Interviewer: The target is a cold-shock protein from Alphaproteobacteria. Its site spans a short helix and neighbouring loops and strands, and the binder is an antibody Fv.

The target sequence: MAMGTVKWFNPTKGYGFIKPDDGGPDVFVHISAVEKAGHDNLAEGARISYEPKSGRSGKVSAEDLRIE

The starting design: VH: EVQLLESGGGLVQPGGSLRLSCAASGFPLNVLGISWVRQAPGKGLEWVSSIFRYTGITYYADSVKGRFTISRDNSKNTLYLQMNSLRAEDTAVYYCARLEVTGPSELYGMNVWGQGTTVTVSS VL: QAVLTQPASLSASPGASASLTCTLRSGISVTFTSIYWYQQKPGSPPQYLLRYLNDSNKQQGSGVPSRFSGSKDASANAGILLISGLQSEDEADYYCMIGYRRGRVFGGGTKLTVL

The two are predicted to dock like this:
Amino acid sequence: MAMGTVKWFNPTKGYGFIKPDDGGPDVFVHISAVEKAGHDNLAEGARISYEPKSGRSGKVSAEDLRIE
Amino acid sequence: EVQLLESGGGLVQPGGSLRLSCAASGFPLNVLGISWVRQAPGKGLEWVSSIFRYTGITYYADSVKGRFTISRDNSKNTLYLQMNSLRAEDTAVYYCARLEVTGPSELYGMNVWGQGTTVTVSS
Amino acid sequence: QAVLTQPASLSASPGASASLTCTLRSGISVTFTSIYWYQQKPGSPPQYLLRYLNDSNKQQGSGVPSRFSGSKDASANAGILLISGLQSEDEADYYCMIGYRRGRVFGGGTKLTVL
Repeated sequence: MAMGTVKWFNPTKGYGFIKPDDGGPDVFVHISAVEKAGHDNLAEGARISYEPKSGRSGKVSAEDLRIE
Repeated sequence: EVQLLESGGGLVQPGGSLRLSCAASGFPLNVLGISWVRQAPGKGLEWVSSIFRYTGITYYADSVKGRFTISRDNSKNTLYLQMNSLRAEDTAVYYCARLEVTGPSELYGMNVWGQGTTVTVSS
Repeated sequence: QAVLTQPASLSASPGASASLTCTLRSGISVTFTSIYWYQQKPGSPPQYLLRYLNDSNKQQGSGVPSRFSGSKDASANAGILLISGLQSEDEADYYCMIGYRRGRVFGGGTKLTVL
């Protein structure tokens, strides 16, 4: 379980990025994960917890989102 | 012009069923998440259910879970609320609405509520 | 404990300001929560007013006058809707809303009277 702040999210393109609290690379988030959490958008600057999941070479995706 | 129009309300006995419709015009339902919100007479707003645009995932308030089913028919541009096992406390005006604004996009920046349809559950 | 608490009523004079509060339950931090505000006049559906997370992340509803603004009182764990330059047409019920447990939750509403 990691914590971060929504950097930006584009609901038309269906993805965005989270800035992790630990200062690591931005974490990709897809609209399917957002909808599974009960939202259809992520507000820029919103506080969010997530499970980081390994993806493509060095890329981490956010899943199991909780927007507080 | 963007509009939502609810229909299907009426008088029903406890234990009965109704299906509400929400016809959308001026935009396709598959580009916006839409919700049902109800308001009992003289009371505040209560979220009932939402359906999401991308996955089609549905969520329900605990008060209606297992009794109500939200769905949509994209070919008819219509949202439905199937209400079963109705109780007196389900008496309310039912609105379909876009509850969140998704940024500066002209489609996602829309805020629209229908005019409501009245459901009365009474013996 | 209710998730969102709003005072049932508030009165203010024309031309004055009104601050409408929306207090979040213990365990939900207002600092990190977007607060949505709606206005409802008798016989009409609610209308979206604005969303407020912080001064760098907020949105005014289309056609909503700039005299409506959002803010927060972190020490009270509350969102605030500020209405300045009150007009008689601002007399209405006002609701706050947040995302909650994969759904939404509304406050109980505040009836604003302009006297």

How do they meet?

Designer: The structures, and every verdict on binding, are computed rather than measured. Numbering is sequential along each chain; binder residues carry VH or VL, and the rest are the target's. CDR-H2 covers the helix and following loop, with VH Phe52 against Glu35, Gly38, His39 and Asp40. VH Arg98 forms a salt bridge with Asp40.

Interviewer: Might the candidate with VH Gly56Ile, VH Thr102Val and VH Tyr108Met be expected to bind more poorly?

Designer: Yes, poorer binding is expected, so the start remains the incumbent. Originally VH Gly56 grazes Glu35, VH Thr102 contacts Asn41, and VH Tyr108 rests on Pro11 and Thr12. The candidate cannot be placed reliably, so contacts cannot explain the loss.

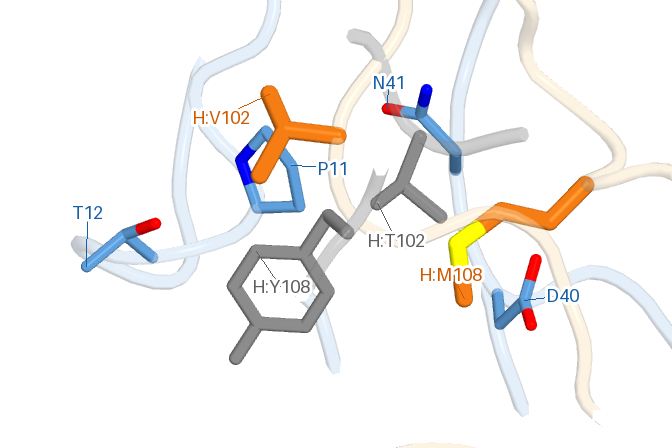
VH Tyr108Met and VH Thr102Val overlaid on the earlier pose, with old side chains gray, new ones orange, and target Pro11, Thr12, Asp40 and Asn41 blue. Throughout, dashed lines are the polar contacts of just the one model drawn; the description keeps to bonds found in a majority of the models.

Interviewer: After VH Gly33Tyr, VH Tyr108Val and VL Arg102Lys, does it bind more or less avidly?

Designer: Less avidly, by prediction. VH Tyr33 leans on Asp40, but the smaller VH Val108 loses Pro11 and Thr12, and VL Lys102 lacks arginine's hydrogen bond to the Lys36 backbone. The binder shifts, losing the VH Arg98 bridge.

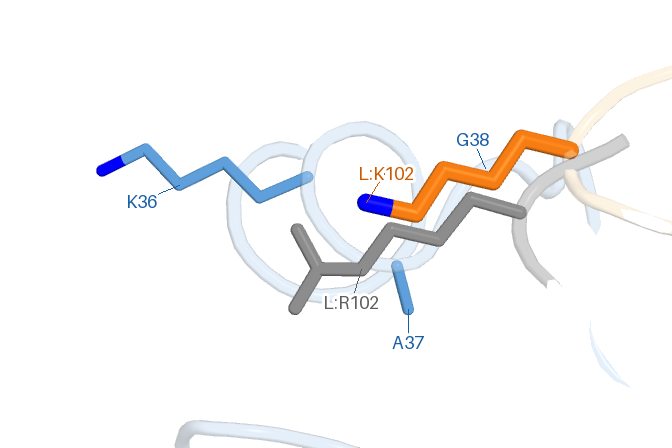
VL Arg102Lys beside Lys36, Ala37 and Gly38.

Interviewer: With VH Leu107Ile, VL Phe32Tyr and VL Arg102Lys, does it still hold on as well?

Designer: Yes, and even better in the model; this becomes the incumbent. VH Ile107 gains contact with His39, while VL Tyr32 leaves Arg47 and VL Lys102 again drops the Lys36 bond. The binder resettles, pairing the VH Glu106 backbone with those of Asp40 and Asn41. The VH Arg98 bridge goes, but so does a likely repulsion between VH Glu100 and Asp40.

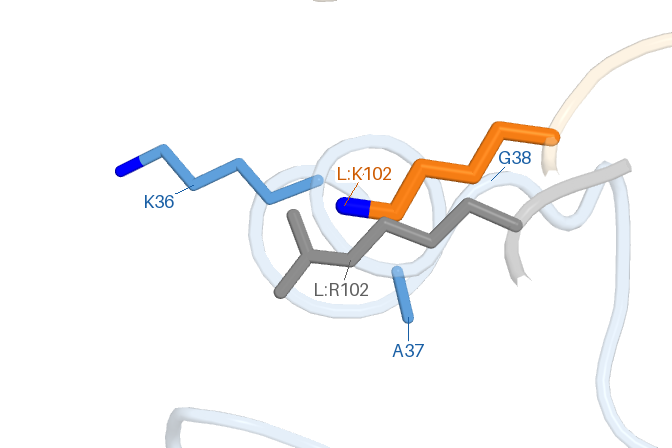
VL Arg102Lys near Lys36, Ala37 and Gly38.

Interviewer: Might adding VH Gly33Ser, VH Thr102Leu and VH Tyr108Leu weaken binding?

Designer: No; better binding is predicted, and all three carry forward. VH Ser33 offers Asp40 a hydrogen bond, and VH Leu102 covers Pro11, Asp40 and Asn41, where neither predecessor makes lasting contact. VH Leu108 trades tyrosine's hold on Asp40 and Asn41 for Pro11 and Thr12. Another shift costs the VH Glu106 bonds and returns VH Glu100 near Asp40, but VH Arg53 and VH Arg98 both bridge to that carboxylate, which plausibly compensates.

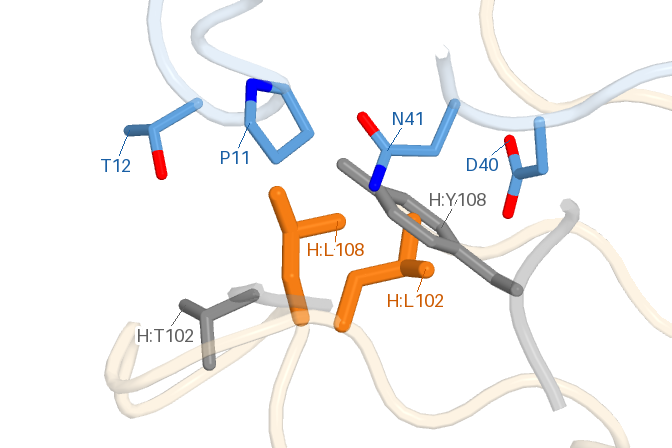
VH Tyr108Leu and VH Thr102Leu by Pro11, Thr12, Asp40 and Asn41, with the old binder overlaid on the new pose.

Interviewer: After VH Phe52Trp, VH Leu108Tyr and VL Tyr32Gly, is binding more or less avid?

Designer: Far less avid, as computed, with no dependable pose. Tryptophan may be too bulky for the place VH Phe52 fills, and glycine removes a ring lying on Gly45, Ala46 and Arg47, but neither swap is isolated.

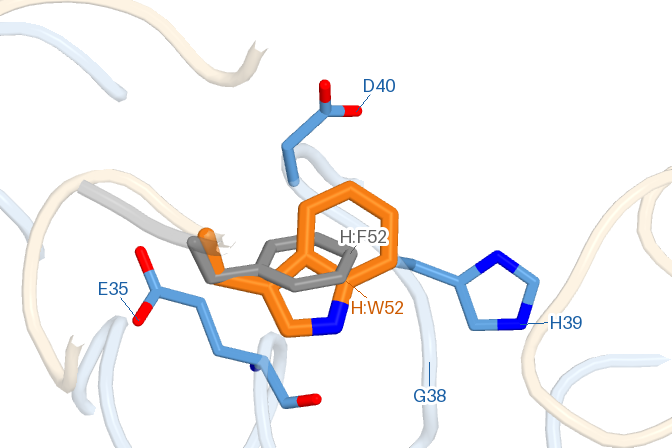
VH Phe52Trp with Glu35, Gly38, His39 and Asp40.

Interviewer: Does the candidate with VL Thr33His, VL Leu53Tyr and VL Gly99Pro hold on as well as before?

Designer: Yes, and it is predicted to do better, becoming the incumbent. VL His33 hydrogen-bonds to the Glu68 backbone, where threonine has no settled contact. VL Tyr53 keeps leucine's contact with Ala43, extends over Gly45 and Ala46, and bonds to the Ala46 backbone. Those small residues probably leave the main chain accessible to a polar ring. VL Pro99 only brushes His39.

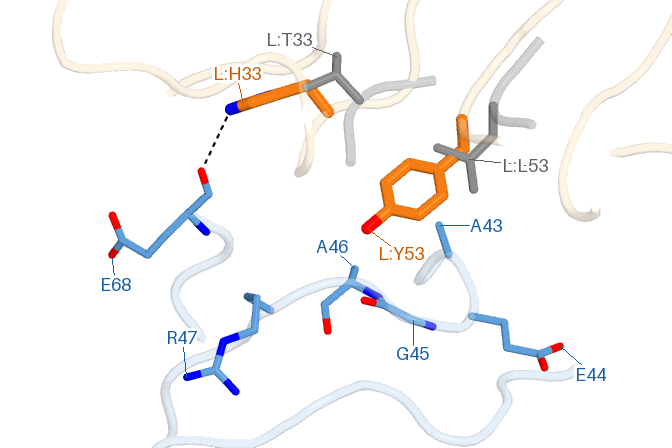
VL Leu53Tyr and VL Thr33His with Ala43 through Arg47, and Glu68.

Interviewer: Might VH Arg53Gln, VH Ser105Asn and VL Tyr32Trp give poorer binding?

Designer: Yes, much poorer binding is expected. Neutral VH Gln53 loses arginine's Asp40 bridge and Pro11 backbone bond, and the VH Arg98 bridge goes too. That seems the likeliest cause, since VL Trp32 keeps Arg47 and Glu68, and VH Asn105 gives up only a faint touch on Thr12.

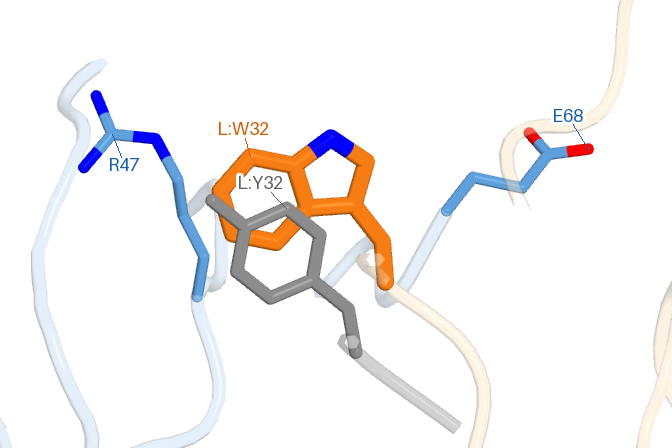
VL Tyr32Trp beside Arg47 and Glu68.

Interviewer: After VH Glu106Thr, VL Ser34Glu and VL Arg104Lys, does it bind more or less avidly?

Designer: Less avidly, the model suggests. VL Lys104 exchanges arginine's Gly38 backbone bond for a bridge to Asp40, while VH Arg53 loses its own, so the new pairing may merely displace another. VL Glu34 rests on Ala43, and VH position 106 stays disengaged.

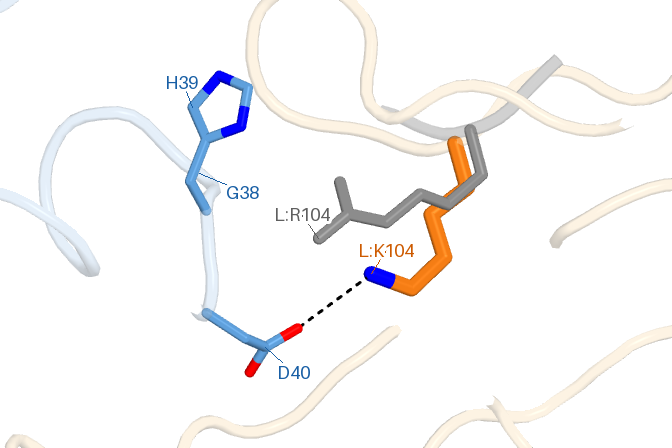
VL Arg104Lys near Gly38, His39 and Asp40.

Interviewer: With VH Glu100Ile, VL Ser34Glu and VL Asn57Asp, is the hold as good?

Designer: No, it is predicted to hold less well. VH Ile100 removes a negative charge beside Asp40, VL Glu34 bonds to Asn41, and VL Asp57 stays peripheral. Yet VH Arg53 and VH Arg98 both lose their Asp40 bridges, and a new one from VL Arg104 apparently cannot compensate.

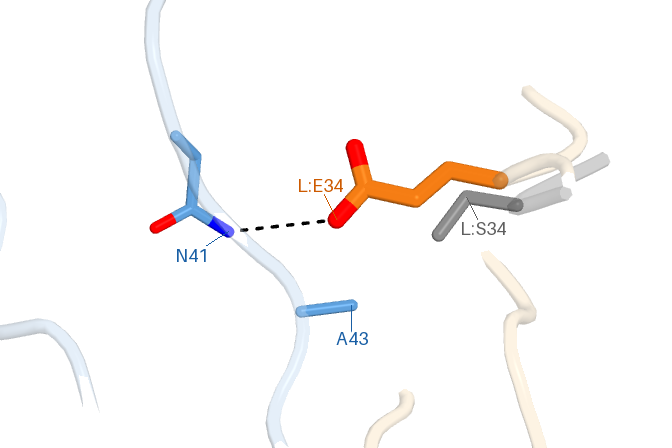
VL Ser34Glu beside Asn41 and Ala43.

Interviewer: Might VH Glu100Ile and VL Asn57Asp, joined instead by VL Ser29Asn, bind more poorly than the incumbent?

Designer: Yes, poorer binding is expected. VL Asn29 just grazes Glu68, VH Ile100 again presses on Asp40, and the same bridges disappear. Perhaps VH Glu100 helps position the arginines, though VL Asn57Asp is also common to both candidates.

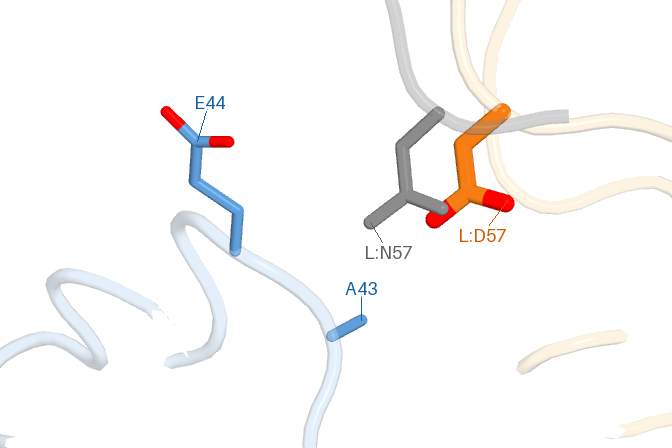
VL Asn57Asp near Ala43 and Glu44.

Interviewer: After VH Gly103Glu, VH Ser105Asp and VL Gly103Ser, is binding more or less avid?

Designer: Less avid, by prediction. VH Glu103 brushes Pro11, VH Asp105 loses serine's faint touch on Thr12, and VL Ser103 stays clear. The VH Arg98 bridge is lost; extra acids may unsettle a loop facing Asp40.

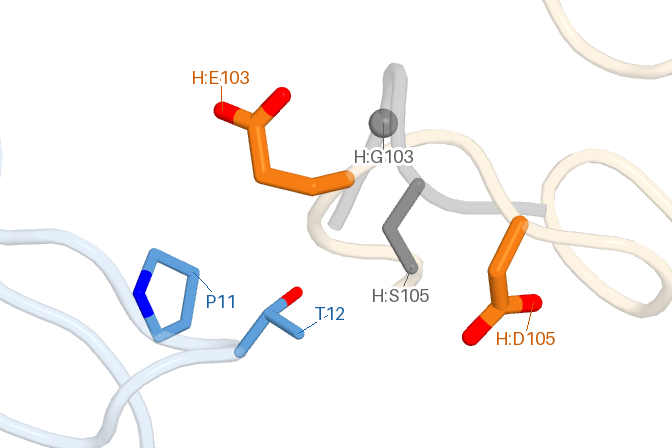
VH Gly103Glu and VH Ser105Asp with Pro11 and Thr12.

Interviewer: Does it hold on as well with VH Phe52Tyr, VH Arg53Lys and VL Pro99Ser?

Designer: No, the computed hold is far weaker. Lysine keeps the charge but may not span Pro11 and Asp40 as arginine's branched head does. Without a trustworthy pose, that remains a guess.

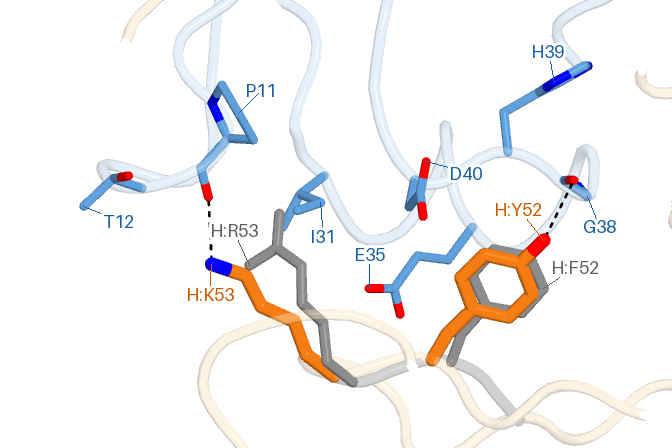
VH Phe52Tyr and VH Arg53Lys with target residues including Pro11, Glu35 and Asp40.

Interviewer: Might VH Leu102Asp, VH Leu108Ile and VL Ser34Asp weaken binding?

Designer: Yes, a large drop is expected. VH Asp102 abandons Asp40 and Asn41, plausibly through charge repulsion. VH Ile108, branched differently from leucine, loses Pro11 and Thr12, and the VH Arg98 bridge breaks. VL Asp34, like serine, hardly meets Ala43.

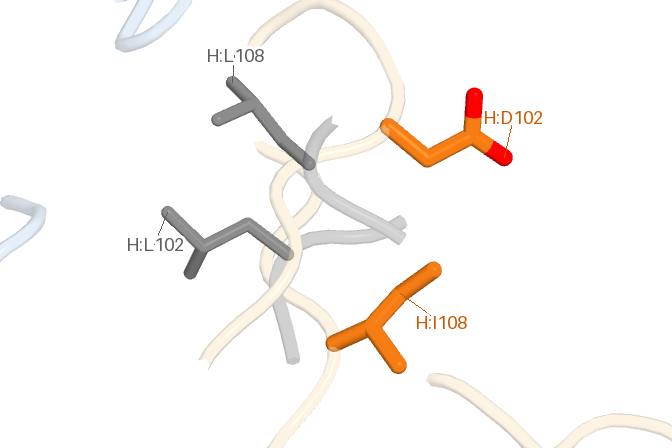
VH Leu102Asp and VH Leu108Ile, with the old binder overlaid on the new pose and no target residue near enough to draw.

Interviewer: After VH Phe52Tyr, VL His33Lys and VL Tyr53His, does it bind more or less avidly?

Designer: Far less avidly, in the model. VH Tyr52 adds a Gly38 backbone bond, but VL Lys33 loses the Glu68 bond and the shorter VL His53 retains only Ala43. The VH Arg98 bridge also goes.

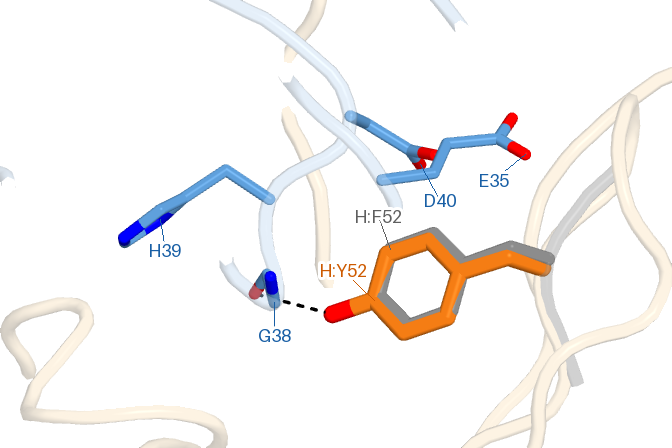
VH Phe52Tyr beside Glu35, Gly38, His39 and Asp40.

Interviewer: With VH Phe52Tyr, VH Leu102His and VL His33Tyr, does it still hold as well?

Designer: No, it is predicted to hold much less well. VH Tyr52 again bonds to Gly38, but VH His102 leaves Asp40 and Asn41, and VL Tyr33 merely skims Glu68. VH Arg98 loses its bridge and VH Leu108 its packing. The hydroxyl on VH Tyr52 may disturb its surroundings, though that swap never comes alone.

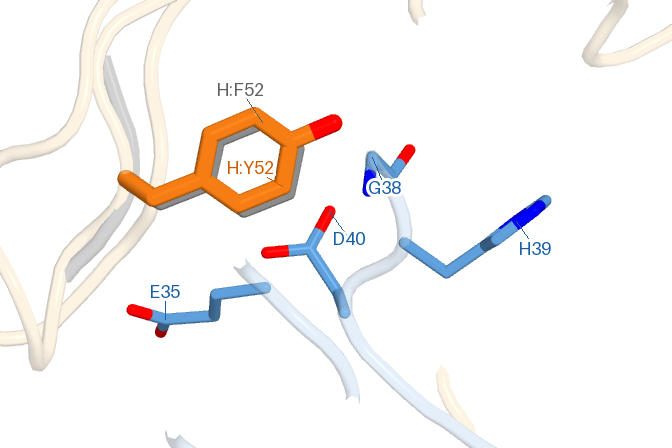
VH Phe52Tyr among Glu35, Gly38, His39 and Asp40.

Interviewer: Which design comes out best?

Designer: The incumbent, carrying VH Gly33Ser, VH Thr102Leu, VH Leu107Ile and VH Tyr108Leu, with VL Phe32Tyr, VL Thr33His, VL Leu53Tyr, VL Gly99Pro and VL Arg102Lys. It is predicted to bind far better than the start, with a confidently modelled interface.

Its sequence: VH: EVQLLESGGGLVQPGGSLRLSCAASGFPLNVLSISWVRQAPGKGLEWVSSIFRYTGITYYADSVKGRFTISRDNSKNTLYLQMNSLRAEDTAVYYCARLEVLGPSEILGMNVWGQGTTVTVSS VL: QAVLTQPASLSASPGASASLTCTLRSGISVTYHSIYWYQQKPGSPPQYLLRYYNDSNKQQGSGVPSRFSGSKDASANAGILLISGLQSEDEADYYCMIPYRKGRVFGGGTKLTVL

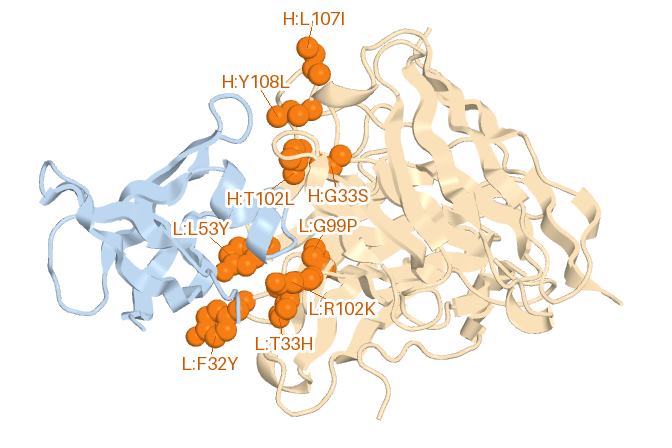
The whole final complex, target pale blue and binder pale orange, with side chains that differ from the start as orange spheres.

Interviewer: What does this target want from a binder?

Designer: The predictions favor surrounding Asp40 with positive charge from VH Arg53 and VH Arg98 and a small hydrogen-bond donor, VH Ser33. Alongside, they favor nonpolar packing: VH Leu102 on Asp40 and Asn41, and VH Leu108 on Pro11 and Thr12. The helix region is held by the rings of VH Phe52, VH Tyr54 and VH Tyr59, with VH Thr55 bonding to Glu35, and VL Lys102 and VL Arg104 to the target's backbone. Polar rings, VL His33 and VL Tyr53, suit the backbone at Glu68 and Ala46.

They disfavor candidates that enlarge VH Phe52, replace VH Arg53 or those VL rings, add acids to CDR-H3, or gain contacts while sacrificing both VH bridges to Asp40. Because the swaps come in groups, each single-position preference remains an inference.